User: What chemical problem does this site on the Frankiaceae minor capsid protein pose for a 78-residue minibinder?

The target sequence: MSLLAELGEWLAERRPSDFVWSPATMYDPSDPRAPITIGLIPLHIDRGIGLAVAPMDLAQNIRAADEVPLQVKSRGLPEDPTSSEELLDAVIAELRAAHNLRLPGGSWLAVVRVGAGRPGWLGQDGNRRHQHVINARLFIGRQPT

The starting binder: MKELREFLEGLSVEEAYVELMILQKIQVDYQDSNEDSYSKMSKEEKKKFNKKMFELHLEYEVAEEVWVKKQAEEARKN

Model: The site mixes exposed hydrophobic side chains with loops whose backbone offers hydrogen bonds. The binder's second and third helices must cover the greasy patches without burying polar groups unpartnered. Nothing here is measured: structures and outcomes alike are model predictions. The starting binder is the initial reference for comparison.

User: What about Q31L, Y60R and E61L? The binder's Gln31 hydrogen-bonds to the backbone of target Ile41, Tyr60 to that of Val53, and Glu61 rests on target Ile38.

Model: The variant ranks far worse, with no reliable pose. Leucine cannot make Gln31's bond and arginine lacks Tyr60's ring, though neither can be blamed alone.

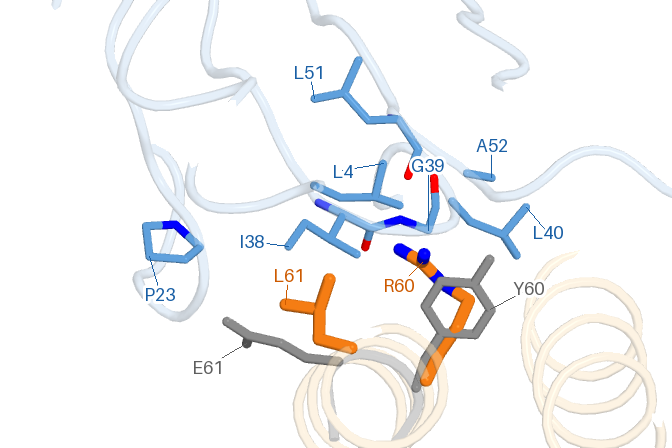
Y60R and E61L overlaid on the reference pose near target Ile38 and Gly39, with old side chains gray, new ones orange and target residues blue. Dashes in these pictures mark polar contacts in a single prediction; some don't hold up in repeat predictions, and the text doesn't count them.

User: And Y17W, V28F and A75V? Tyr17 bonds to the target's Met56 backbone and touches Leu58; Val28 meets target Leu40, and Ala75 target Ala65.

Model: It ranks about level, so the reference stays. Trp17 shifts to target Val53, Phe28 keeps Leu40, and Val75 adds Asp66. Extra hydrophobic bulk may offset the lost hydrogen bonds.

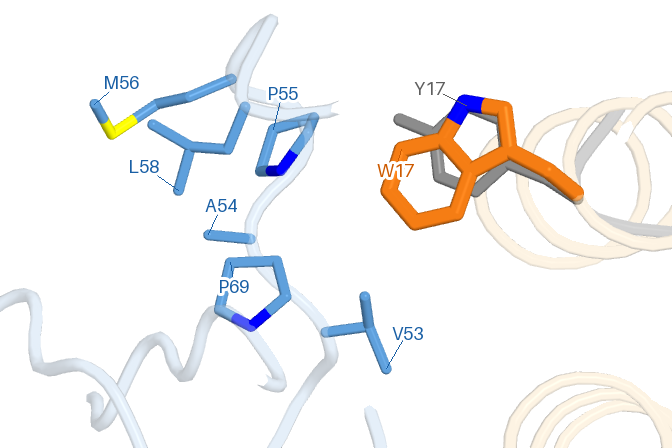
Y17W beside target Val53, Met56 and Leu58.

User: Q31F, E35R and N50S? Gln31 also lies against target Leu40 and Leu43. Glu35 bonds to the target's Gly126 backbone near Asp125, and Asn50 to its His44.

Model: This ranks far worse and has no dependable placement. Arginine should relieve the repulsion from Asp125, but any benefit may be outweighed by disrupting hydrogen bonds at all three positions.

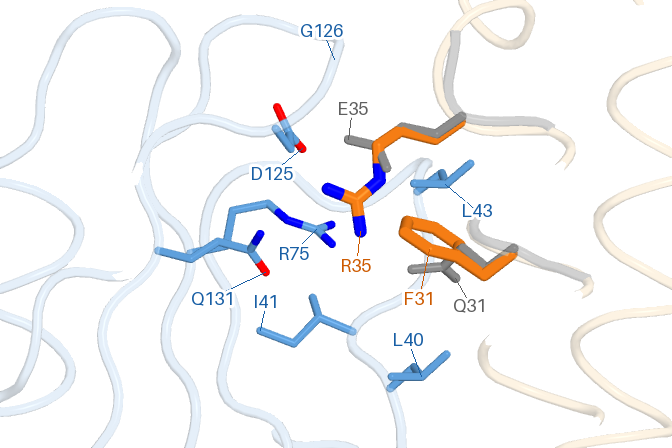
Q31F and E35R overlaid on the reference pose near target Leu43, Asp125 and Gly126.

User: Q24W, Y60W and Q71D? Gln24 grazes target Ala52 and Val53, Tyr60 covers Ile38 and Gly39, and Gln71 brushes Asn61, Ala65 and Glu67.

Model: The ranking is far worse. Both tryptophans reach target Gly39 and Ala52, but position 60 loses its bond to Val53, and Asp71 sits near the target's acidic Glu67. The rings may crowd one patch.

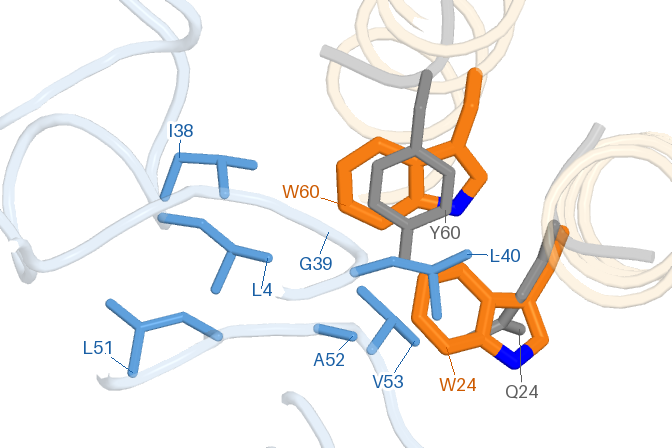
Y60W and Q24W around target Ile38, Gly39 and Ala52.

User: Y17A, N50Y and V68M? These alter the binder's contacts with target Met56, His44 and Leu3, respectively.

Model: They rank far worse, leaving the pose uncertain. Alanine strips away Tyr17's ring, while the larger residues may not fit.

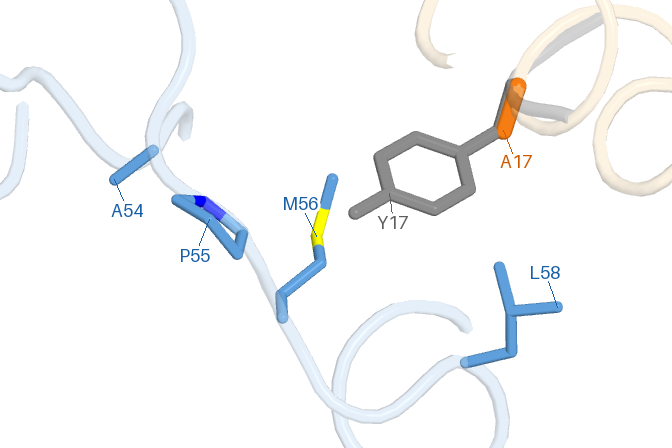
Y17A overlaid on the reference pose near target Met56 and Leu58.

User: E14N, Y17S and E65R? Glu14 touches target Ile62, Tyr17 leans on Leu58, and Glu65 on Met1 and Ser2.

Model: Far worse is the ranking, without a settled pose. Since the tryptophan variant holds level, position 17 may need a large ring, although the other replacements could contribute.

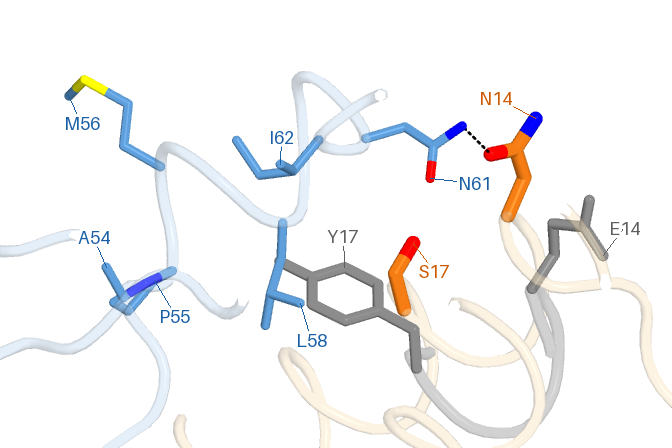
Y17S and E14N near target Met56, Leu58 and Ile62.

User: Y38V, V68L and A75R? Tyr38 covers target Leu43 and His44, Val68 meets Leu3, and Ala75 meets Ala65.

Model: The variant ranks far worse and finds no convincing position. Valine probably falls short of Tyr38's partners, and Arg75 could repel the target's nearby Arg142.

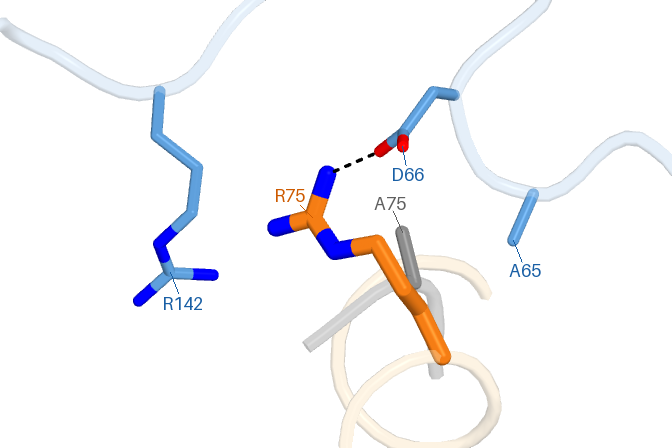
A75R near target Ala65, Asp66 and Arg142.

User: E35R, E61A and E64Q? Glu35 adjoins target Asp125, Glu61 touches Ile38, and Glu64 bonds to Ser2 and the Leu3 backbone.

Model: This ranks far worse, with no trustworthy pose. Glu64 plausibly caps the start of the target's first helix, where backbone NH groups favor a carboxylate over an amide. E35R is also suspect.

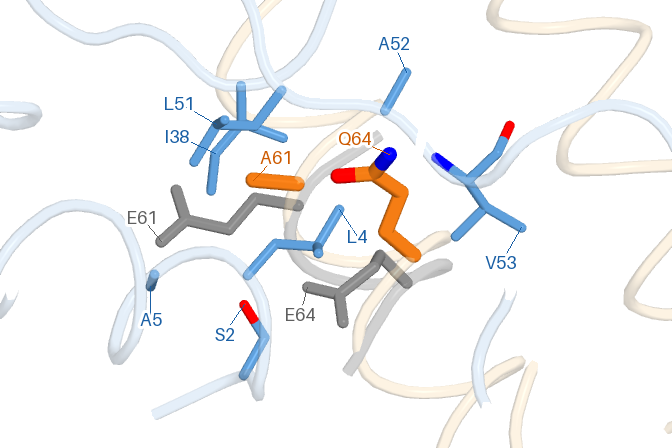
E64Q and E61A near target Ser2, Leu4 and Ile38.

User: F49Y, N50V and F54G? Phe49 sits on target Leu43, Asn50 on Met26 and His44, and Phe54 on Ala24.

Model: It ranks far better and becomes the reference. Tyr49 adds target Pro42 and a bond to the Leu43 backbone, Val50 meets Thr25 and His44, and Gly54 barely reaches Thr25. The binder's Gln27, Gln31 and His57 gain backbone bonds to target Leu40 or Leu43, though His57 loses its earlier ones. Less bulk plus a hydroxyl may seat this loop better, but the credit is shared.

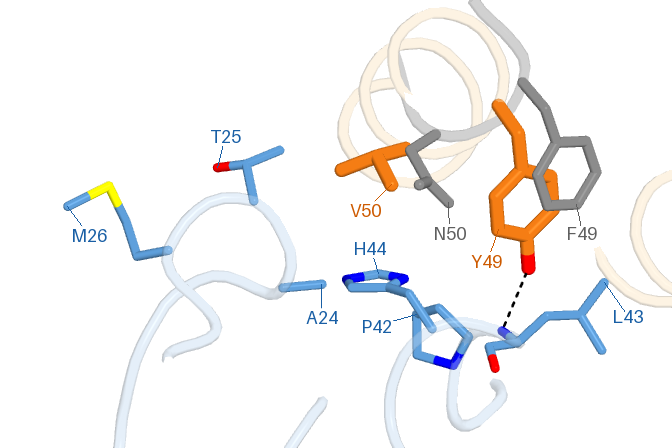
N50V and F49Y against target Thr25, Pro42, Leu43 and His44.

User: L20R, V50N and H57M? Leu20 touches target Val53 and Val50 touches Thr25 and His44, while His57 bonds to the target's Leu40 backbone.

Model: These rank far worse, and no clear pose emerges. Arginine puts charge against a hydrophobic strand, and methionine gives up the backbone bond; either could hurt.

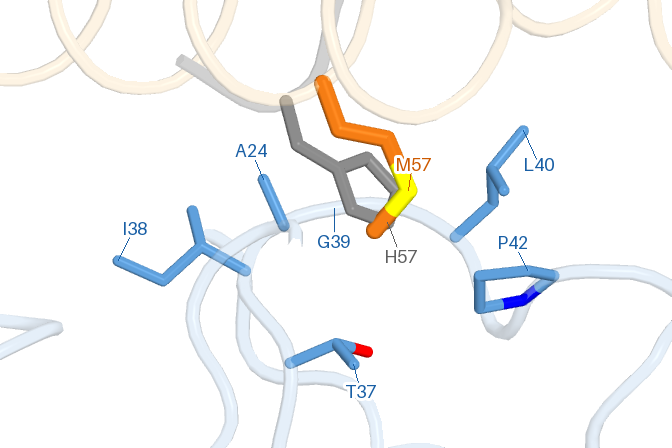
H57M near target Thr37, Leu40 and Pro42.

User: E35Q, E65A and A75D? Glu35 bonds to the backbone of target Gly126, Glu65 now to that of Met1, and Ala75 touches Ala65.

Model: The variant ranks far worse and lacks a credible pose. Removing the like charge beside Asp125 may not repay weakened backbone bonds and a new charge against Ala65.

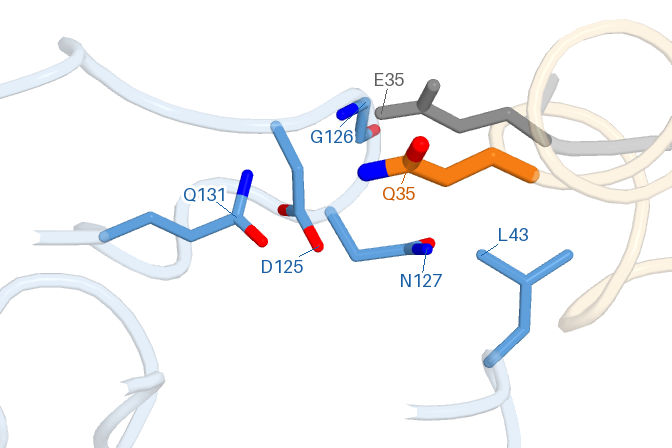
E35Q overlaid on the reference pose near target Asp125 and Gly126.

User: Q31Y, E64N and Q71H? Gln31 bonds to the target's Ile41 and Leu43, Glu64 to Ser2, Leu3 and Leu4, and Gln71 to Asn61.

Model: Together they rank far worse. Tyr31 trades its backbone bonds for target Arg75 and Asp125, and His71 bonds to the Ala65 and Glu67 backbone. Asn64, shorter and neutral, loses all its hydrogen bonds to the target, possibly the larger cost.

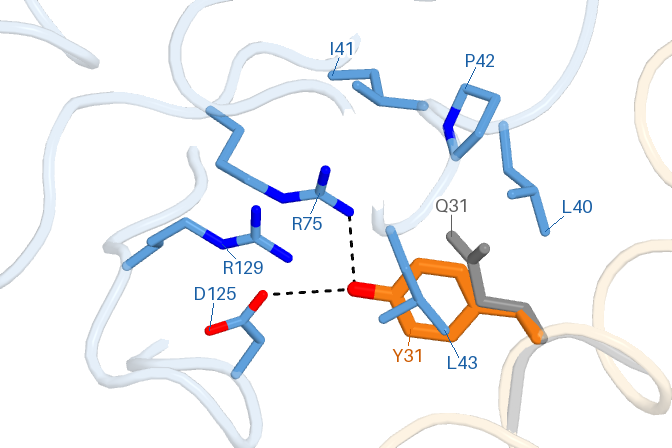
Q31Y among target Leu43, Arg75 and Asp125.

User: Q31H, H57Q and E61A? Gln31 and His57 grip the target loop from Leu40 to Leu43, and Glu61 touches Ile38.

Model: The ranking is essentially unchanged, and the reference stands. His31 keeps its packing without hydrogen bonds, Ala61 nearly lets go, and Gln57 bonds to the backbone of target Ala24, Ile38 and Leu40, perhaps compensating.

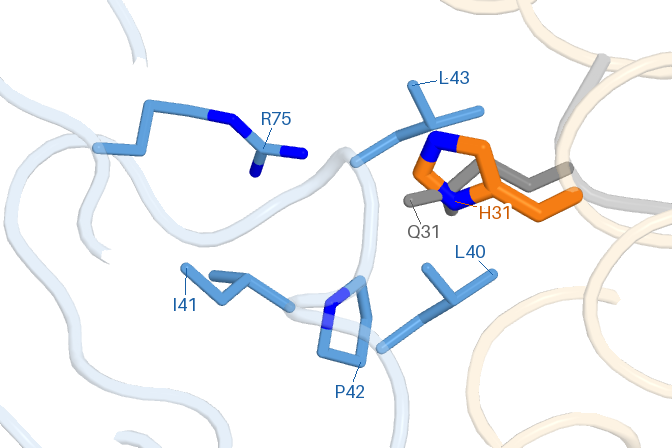
Q31H beside target Leu40, Pro42 and Leu43.

User: N34D, E35D and H57Y? Asn34 skims target Leu43, Glu35 reaches Asp125 and Gly126, and His57 lies against Thr37 and Pro42.

Model: This ranks far worse. Tyr57 keeps the bond to target Leu40, but neither aspartate holds a lasting contact. Asp35 is probably too short to reach Gly126.

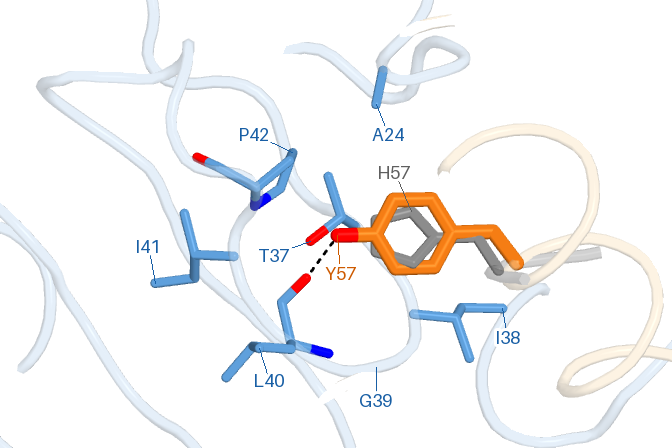
H57Y near target Ala24, Gly39, Leu40 and Pro42.

User: Q31D, Y49F and H57S? All three old residues bond to the target's backbone between Leu40 and Leu43.

Model: It ranks about the same and is not kept. Asp31 retains the bond to target Leu43, Phe49 packs without one, and Ser57 hardly touches Ile38. The contacts do not explain this tolerance, but Tyr49's hydroxyl looks dispensable.

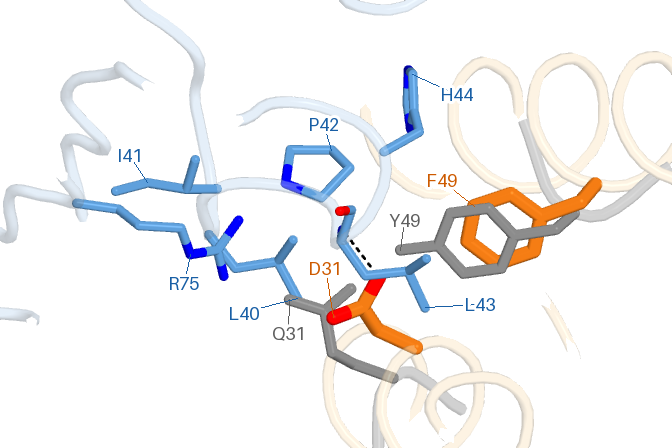
Q31D and Y49F around target Pro42, Leu43 and His44.

User: Q27L, H57Q and Q71M? Gln27 and His57 bond to the target's Leu40 backbone; Gln71 bonds to its Asn61 and touches Ala65.

Model: The variant ranks better and becomes the reference. Leu27 covers target Gly39 and Leu40, Gln57 bonds to the Ile38 and Leu40 backbone, and Met71 lies against Asn61 and Ala65. Hydrophobic cover beside a well-partnered amide may explain the gain, though no replacement is isolated.

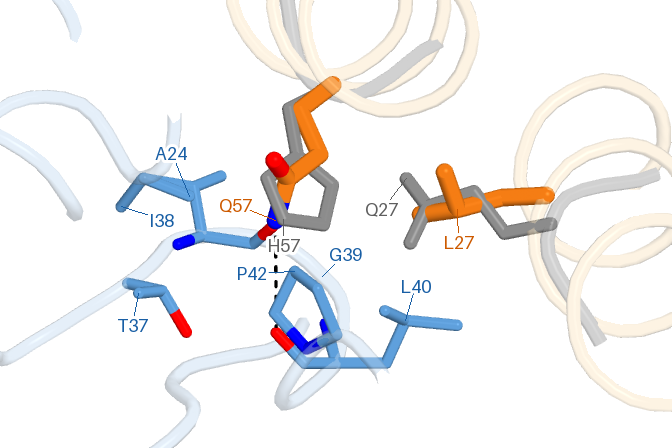
H57Q and Q27L along target Ile38, Gly39, Leu40 and Pro42.

User: Which design is best overall?

Model: That one, which ranks far better than the start and has a confidently predicted interface. It carries Q27L, F49Y, N50V, F54G, H57Q and Q71M.

Its sequence: MKELREFLEGLSVEEAYVELMILQKILVDYQDSNEDSYSKMSKEEKKKYVKKMGELQLEYEVAEEVWVKKMAEEARKN

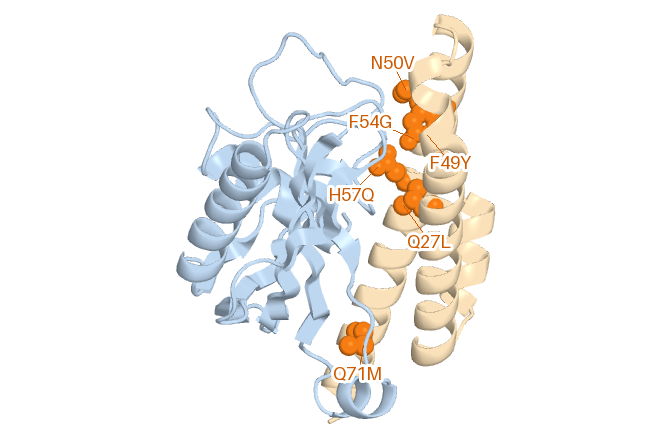
The whole final complex, with the target pale blue, the binder pale orange and changed side chains as orange spheres.

User: What does this target want from a binder?

Model: Along the target's Ile38 to His44 stretch, the predictions favor hydrophobic cover mixed with backbone hydrogen bonds. On the binder, that means leucine at 27, aromatics at 38 and 49, valine at 50 with glycine at 54, and modest polar residues at 31 and 57, here both glutamine.

Around target Val53 and Met56, they favor a large ring at binder position 17, hydrophobic Leu20 and Met21, and Tyr60 and Trp67. The binder's Glu64 and Glu65 hold the target's N-terminus, with Val68 alongside. Its Glu35 reaches target Gly126 despite the neighboring acid, and its Met71 and Ala75 cover target Ala65.

The predictions argue against shrinking position 17, putting leucine or a six-membered ring at 31, charging 75, or replacing Glu35, Tyr60 or Glu64. Because replacements come in groups, each preference remains an inference.